The surface this binder covers is mostly helical, a patch where greasy side chains lie among charged ones, bordered by a loop and a bit of strand. It belongs to a P-II family nitrogen regulatory protein from Flavobacterium.

The target sequence: MKLILITAISDYQKAIQEVLKKIGVKHYSFHDVHGYTQESQQEIEDNWFGAEIPSTDSVLFHIFLEDTQYDALTEAVQSLNASLDSESKVHVISLKIENHV

The starting design, a 77-residue minibinder: SARAREAIRRTRRIIRRLPRPSHRLQGIYLRFAVAFGGDDPDAEEKKQEILRNLRALRASGEYPEAVSEIIRLVEAL

Structure prediction before any mutation:
Amino acid sequence: MKLILITAISDYQKAIQEVLKKIGVKHYSFHDVHGYTQESQQEIEDNWFGAEIPSTDSVLFHIFLEDTQYDALTEAVQSLNASLDSESKVHVISLKIENHV
Amino acid sequence: SARAREAIRRTRRIIRRLPRPSHRLQGIYLRFAVAFGGDDPDAEEKKQEILRNLRALRASGEYPEAVSEIIRLVEAL
């Protein structure tokens, strides 16, 4: 079993939920987060001078995934990302679970 | 189905020709592509939700002619 983190802009939430349903993931949680990227000196200066905060409404999924479902999930997310014309991609991070109760 | 896959391909083609498609439009497209890319017993309910979202997007003024064409593609399913 793996802990999977999925991050994306909020506009992609429903598509991610459809993927999870399609591959048979029954148990997951998600919540709204603010996505923030600090990429340049100019962006830092813009934040310093005003209320212009380069944040994006995003979602973070927490998924306890069976090892046998991992390839199906990564393939589905790669397919979503291949169909996007945006720099905003769906990101998947996989963590081994050392211990749980 | 073959009809759904063709509608999905045509929708992507329409969106790719737009100079700056919104994340909202792209999110609706992604859901459409996933929900109709295979067999789904609740496809009619998802179709109506997708149409509601497309109509709301059109009402906001984003690329109304392109969104109307996408609506017609989804309605024909």
């Amino acid at each position: 079993m793996k802990l999977i983190l999925i991050t994306a802009i909020s506009d992609y939430q429903k598509a991610i939920q459809e993927v999870l349903k399609k591959i048979g993931v029954k148990h997951y949680s998600f919540h709204d987060v603010h996505g923030y990227t600090q990429e340049s000196q100019q962006e830092i200066e813009d934040n310093w001078f005003g209320a212009e905060i380069p944040s994006t409404d995003s979602v973070l999924f927490h998924i306890f995934l069976e090892d046998t479902q991992y390839d199906a999930l990564t393939e589905a997310v790669q397919s979503l990302n291949a169909s996007l014309d945006s720099e905003s991609k769906v990101h998947v991070i996989s963590l081994k679970i050392e211990n749980h109760v | 189905s073959a009809r759904a896959r063709e509608a999905i391909r045509r929708t992507r083609r329409i969106i790719r020709r737009l100079p700056r498609p919104s994340h909202r439009l792209q999110g609706i497209y992604l859901r459409f592509a996933v929900a109709f890319g295979g067999d789904d017993p609740d496809a009619e309910e998802k179709k109506q939700e997708i149409l509601r979202n497309l109509r709301a997007l059109r009402a906001s003024g984003e690329y109304p002619e392109a969104v109307s064409e996408i609506i017609r593609l989804v309605e024909a399913l």

All the structures here are computer models, and every effect on binding is predicted from them rather than measured. Mutations are always in the binder, and each mutant is built on and compared with the best design so far.

What happens on changing valine 34 to proline? The valine, in the binder's second helix, rests against the target's Glu18 and Val19.

Result: The mutant comes out far behind in the prediction, with no reliable placement on the target. Proline lacks the backbone hydrogen that a helix uses for bonding, so it probably distorts this one.

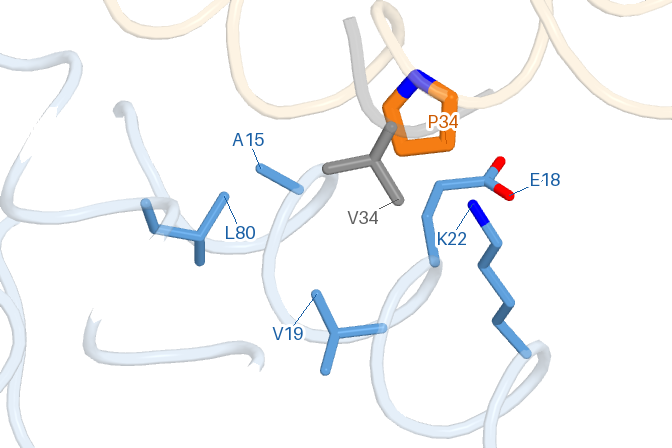
Valine 34 to proline, overlaid on the earlier pose, with the old side chain gray, the new one orange and target residues including Glu18 and Val19 blue. The close-ups each come from a single predicted structure, whose polar contacts are dashed; a bond that most other predictions lack is treated as absent in the text.

What about arginine 12 to methionine, leucine 30 to phenylalanine and glutamate 49 to aspartate together? Arg12, in the first helix, touches target Ser83 and hydrogen-bonds to the Ala82 backbone. Leu30, in the second, lies against target Tyr12 and Leu84, while Glu49, in the third, grazes target Lys14.

Result: The prediction puts this mutant far behind. Its binding position is uncertain, and the blame cannot be divided among the mutations.

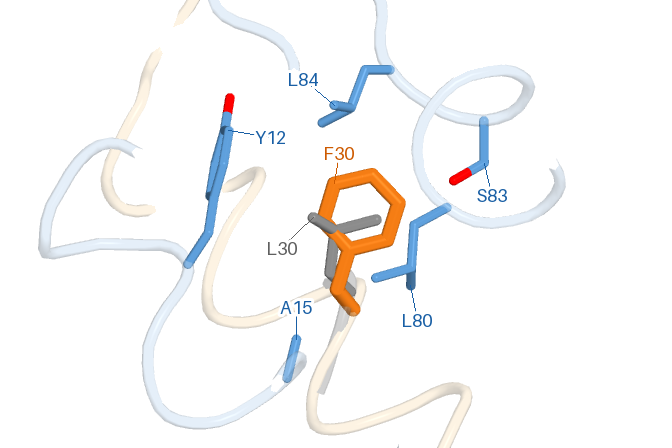
Leucine 30 to phenylalanine, overlaid on the earlier pose near target Tyr12, Leu80 and Leu84.

How does glutamate 49 to serine fare alone, given the glutamate's light contact with target Lys14?

Result: It falls far behind in the prediction and finds no convincing pose. So faint a contact does not explain the loss, though the negative charge may matter.

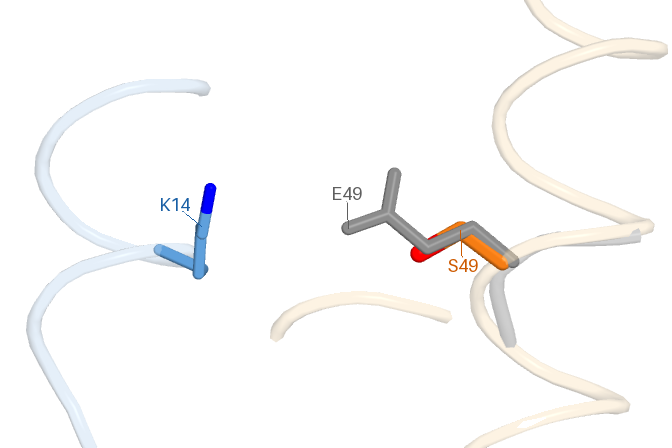
Glutamate 49 to serine, overlaid on the earlier pose beside target Lys14.

What comes of combining arginine 24 to histidine, leucine 30 to histidine and aspartate 40 to lysine? In the second helix, Arg24 makes a backbone hydrogen bond to target Asp11, and Leu30 meets target Tyr12 and Leu84. Asp40 sits in a loop near the target's similarly charged Glu18.

Result: This combination lands far behind in the prediction, without a dependable pose. Polar histidine may suit leucine's greasy surroundings poorly, but that mutation is not tested alone.

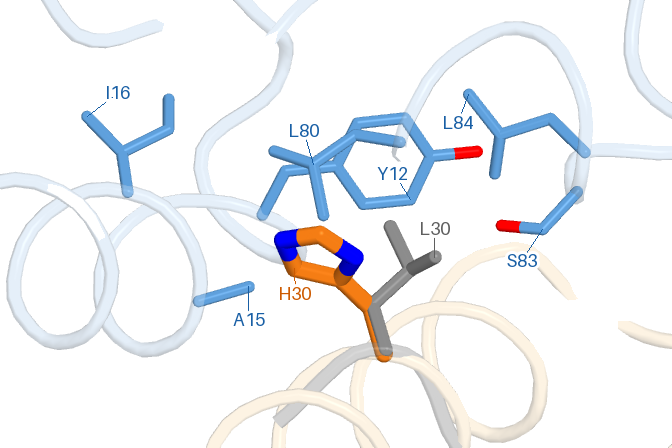
Leucine 30 to histidine, overlaid on the earlier pose near target Tyr12, Leu80 and Leu84.

What does arginine 31 to tyrosine do? This second-helix arginine leans on target Lys14 and forms a salt bridge, a pairing of opposite charges, with target Glu18.

Result: The mutant comes out far ahead in the prediction and becomes the best design so far. Tyr31 lies across the target's Lys14, Ala15 and Glu18. Its broad ring appears to cover this helix well enough to outweigh losing both the salt bridge and a hydrogen bond from binder His23 to target Ser86.

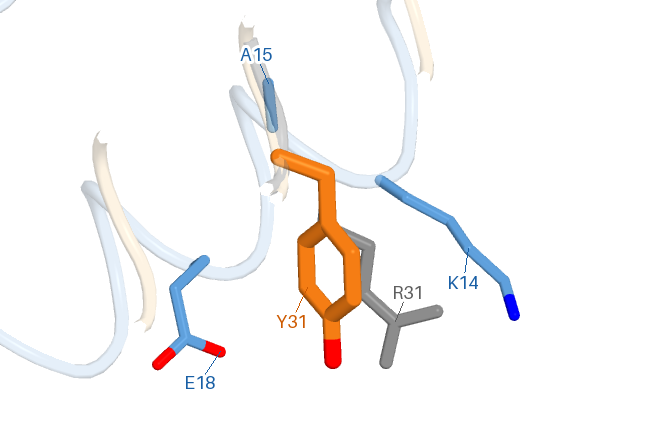
Arginine 31 to tyrosine, with target Lys14, Ala15 and Glu18.

With Tyr31 carried forward, what about glutamine 26 to tyrosine, glycine 27 to tyrosine and aspartate 42 to glutamate? On the second helix, Gln26 skims the target's Tyr12 and its loop from Leu84 to Ser86, and Gly27 just reaches target Asp11 and Tyr12. Asp42, in a loop, forms a salt bridge with target Lys21.

Result: The trio finishes far behind in the prediction, with no trustworthy pose. A large ring replacing glycine could crowd the interface, although the other mutations may contribute.

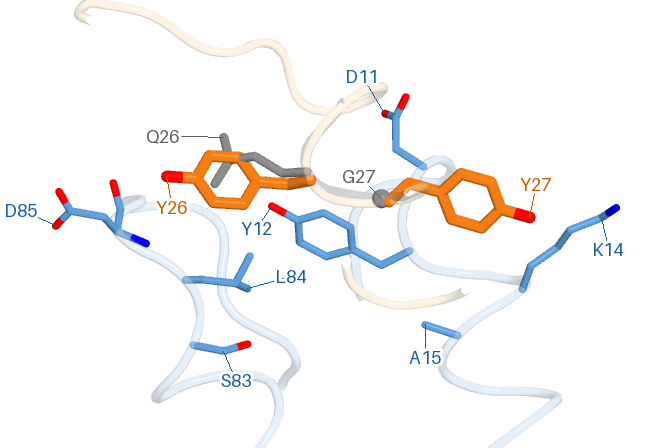
Glutamine 26 to tyrosine and glycine 27 to tyrosine, overlaid on the earlier pose near target Asp11, Tyr12 and Leu84.

What follows from changing tyrosine 31 to asparagine, where the ring covers target Lys14, Ala15 and Glu18?

Result: Asparagine leaves the design far behind in the prediction. It reaches only Lys14, and the return of the bond from binder His23 to target Ser86 does not compensate. This supports the idea that broad coverage is what counts at position 31.

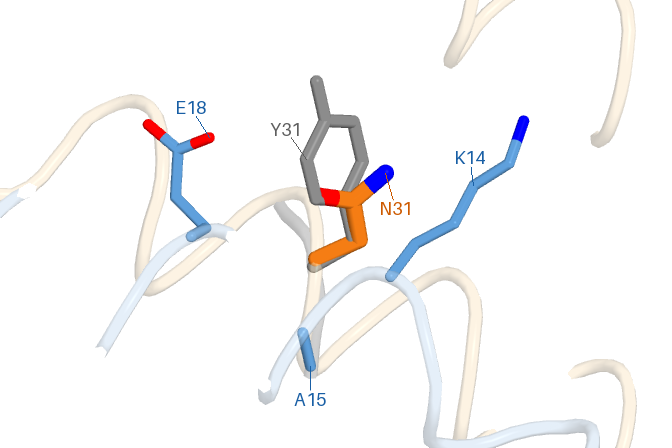
Tyrosine 31 to asparagine, with target Lys14, Ala15 and Glu18.

What is the effect of glutamate 49 to lysine? In the best design so far, Glu49 rests against target Lys14 and forms a salt bridge with it.

Result: The charge reversal comes out far behind in the prediction. Lys49 makes no lasting target contact, and binder Ala35 loses touch with target Glu18, though binder Tyr29 gains target Leu84. Since serine also does badly here, a negative charge near Lys14 seems valuable.

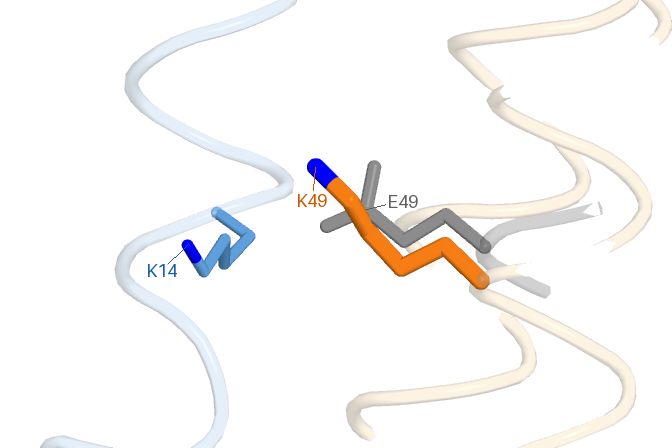
Glutamate 49 to lysine, beside target Lys14.

How does the second helix respond to leucine 30 to proline? The leucine now nestles among target Tyr12, Leu80 and Leu84.

Result: Far behind in the prediction, this mutant cannot be placed with confidence. Proline probably both disturbs the helix and gives up leucine's hydrophobic reach.

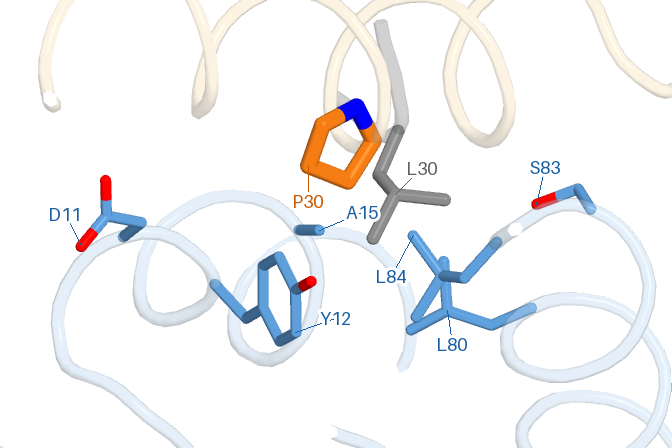
Leucine 30 to proline, with target Tyr12, Leu80 and Leu84.

What about glutamine 26 to leucine, where the glutamine only brushes target Tyr12, Leu84, Asp85 and Ser86?

Result: The two designs come out about level in the prediction, so glutamine stays. Binder Leu26 and Tyr29 both settle against target Leu84, while binder Ala35 leaves target Glu18. The gains and the loss may cancel.

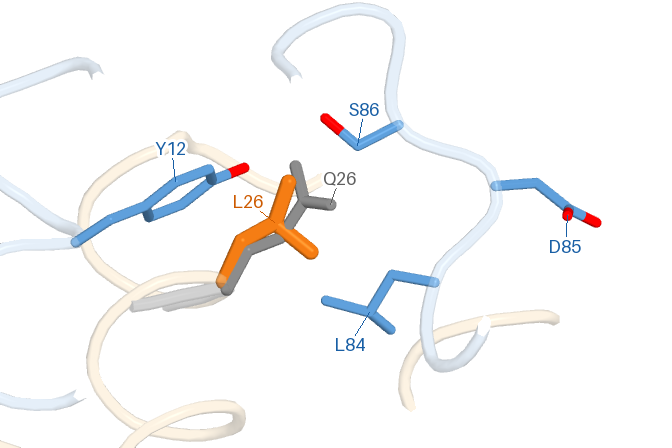
Glutamine 26 to leucine, with target Tyr12, Leu84, Asp85 and Ser86.

What do glycine 27 to tyrosine, tyrosine 31 to methionine and valine 34 to isoleucine do together? All face one target helix: Gly27 grazes its Asp11 and Tyr12, Tyr31 covers its Lys14, Ala15 and Glu18, and Val34 meets its Glu18, Val19 and Lys22.

Result: They put the design far behind in the prediction, with its pose unresolved. Crowding at position 27 and losing the ring at 31 are plausible causes, and isoleucine's own effect is unknown.

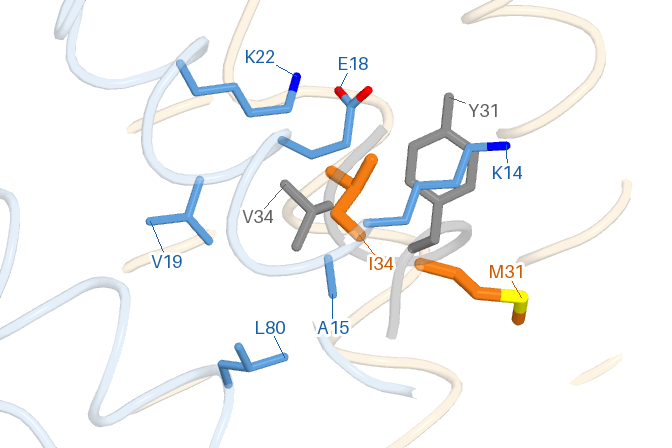
Valine 34 to isoleucine and tyrosine 31 to methionine, with target Lys14, Ala15, Glu18 and Val19.

How does glutamine 26 to arginine fare alongside valine 67 to isoleucine? Gln26 lightly touches the target's Tyr12 and loop, while Val67, in the fourth helix, has no regular target contact.

Result: The pair comes out ahead in the prediction, and both mutations are kept. Binder Arg26 and Tyr29 now lie against target Leu84, which binder Leu30 releases, and Ile67 stays off the target. Arginine is the more obvious candidate, but leucine makes similar contacts without a gain, so the cause remains open.

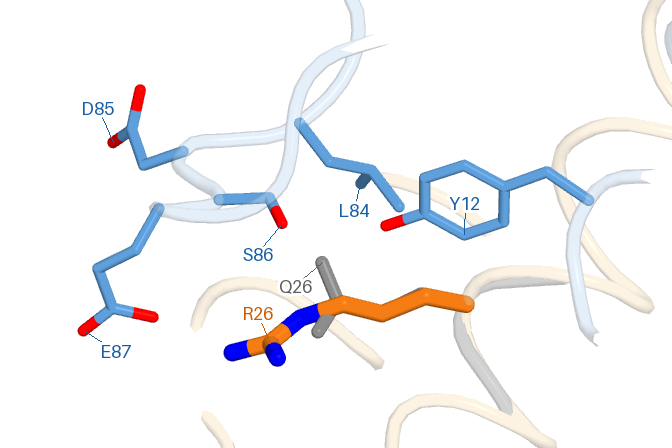
Glutamine 26 to arginine, with target Tyr12 and Leu84 through Glu87.

What happens with glycine 27 to alanine, which adds a methyl group where the binder skims target Asp11 and Tyr12?

Result: The prediction places it far behind. Ala27 presses on both residues and binder Ile15 reaches target Leu84, but target Asp11 loses its contact with binder His23 and its backbone hydrogen bond with binder Arg24. Even a methyl may wedge the surfaces apart, which would also fit the mutants carrying tyrosine here.

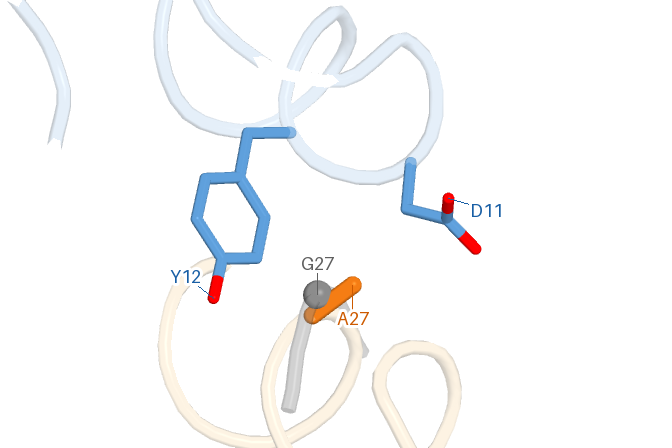
Glycine 27 to alanine, with target Asp11 and Tyr12.

What about arginine 26 to isoleucine, glycine 37 to serine and asparagine 53 to serine? Arg26 leans on target Leu84. Neither Gly37, in a loop, nor Asn53, in the third helix, consistently touches the target.

Result: This mutant moves ahead in the prediction, and all its mutations carry forward. Ile26 contacts target Tyr12, Leu84 and Ser86, and binder Ile15 joins it on Leu84. Binder Arg24 loses its bond to target Asp11, so that bond seems dispensable. The serines stay off the target, which suggests that isoleucine's branched shape is what helps, though it is not tested separately.

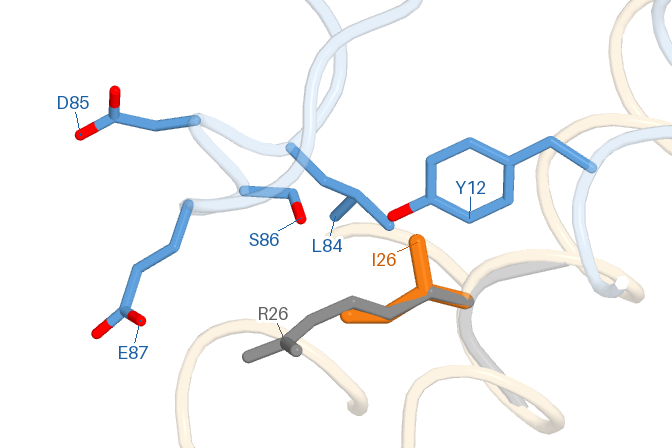
Arginine 26 to isoleucine, with target Tyr12, Leu84 and Ser86.

What comes of arginine 12 to tryptophan, leucine 30 to tryptophan and lysine 46 to tyrosine? Arg12 now touches target Ser83 and Leu84 and hydrogen-bonds to the Ser83 backbone. Leu30 meets target Tyr12 and Leu80, and Lys46, in the third helix, forms a salt bridge with target Glu18.

Result: The aromatic set ends up far behind in the prediction. Trp30 adds contacts with target Ala15, Ile16, Val19 and Val90, and Tyr46 hydrogen-bonds to target Glu18 and Lys21. However, the salt bridge and Arg12's hydrogen bond vanish, binder Ala35 leaves Glu18, and binder positions 12, 15 and 29 all lose target Leu84. The bulky rings may win local contacts at the expense of the wider fit.

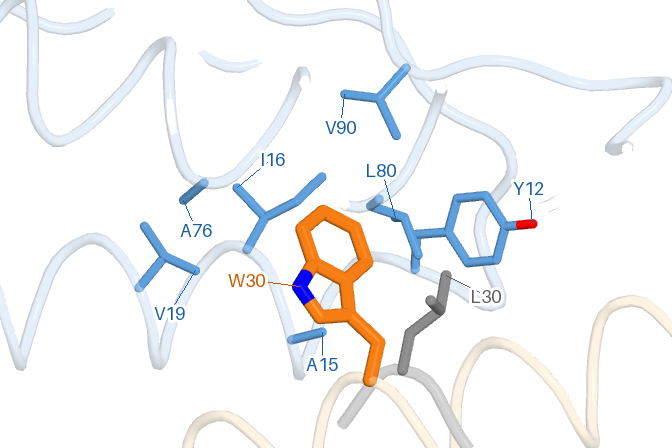
Leucine 30 to tryptophan, with target Tyr12, Ala15, Ile16, Val19, Leu80 and Val90.

What does aspartate 40 to asparagine do? This loop aspartate sits near the target's negative Glu18 and now forms a salt bridge with its Lys22.

Result: The prediction is roughly a tie, and aspartate stays. Asn40 has no stable target contact and binder Lys46 no longer nestles against Glu18, while binder Val34 and Asp39 gain backbone hydrogen bonds to Lys22. Removing an attraction and a repulsion together may balance out.

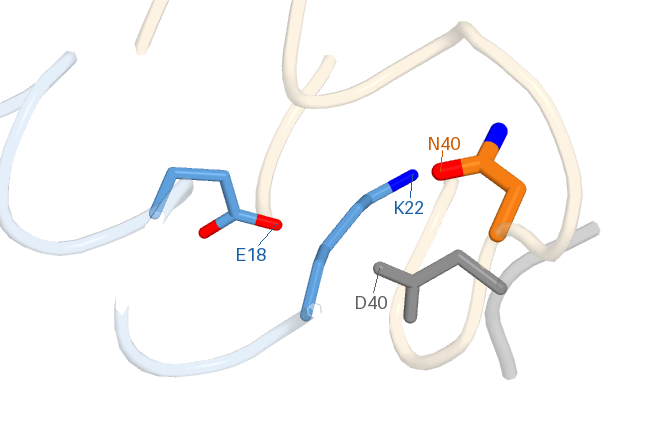
Aspartate 40 to asparagine, with target Glu18 and Lys22.

The best design overall carries Ile26, Tyr31, Ser37, Ser53 and Ile67. It comes out far ahead of the start in the prediction, with a confidently modelled interface.

Its sequence: SARAREAIRRTRRIIRRLPRPSHRLIGIYLYFAVAFSGDDPDAEEKKQEILRSLRALRASGEYPEAISEIIRLVEAL

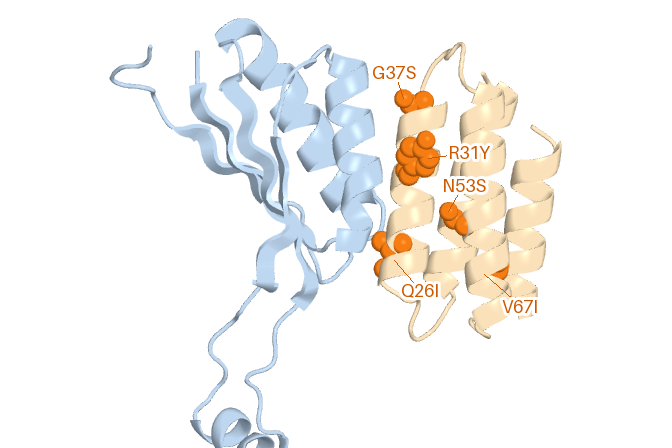
The final complex, with the target pale blue, the binder pale orange and side chains that differ from the start as orange spheres.

Against this target, the predictions favor an interface carried by the binder's second helix. The clearest preference is for tyrosine at 31, spread over target Lys14, Ala15 and Glu18. Around it they favor isoleucine at 26 against target Tyr12 and Leu84, glycine at 27 where space appears tight, and modest hydrophobic side chains, leucine and valine, at 30 and 34.

At the edges, the favored design pairs binder Glu49 with target Lys14, binder Lys46 with target Glu18 and binder Asp42 with target Lys21, though only Glu49 is tested alone. Position 40 tolerates a neutral asparagine. The predictions argue against proline in the second helix, a side chain at 27, a short polar residue at 31 and removal of the negative charge at 49. More tentatively, since these appear only in combinations, they also disfavor ring side chains at 30.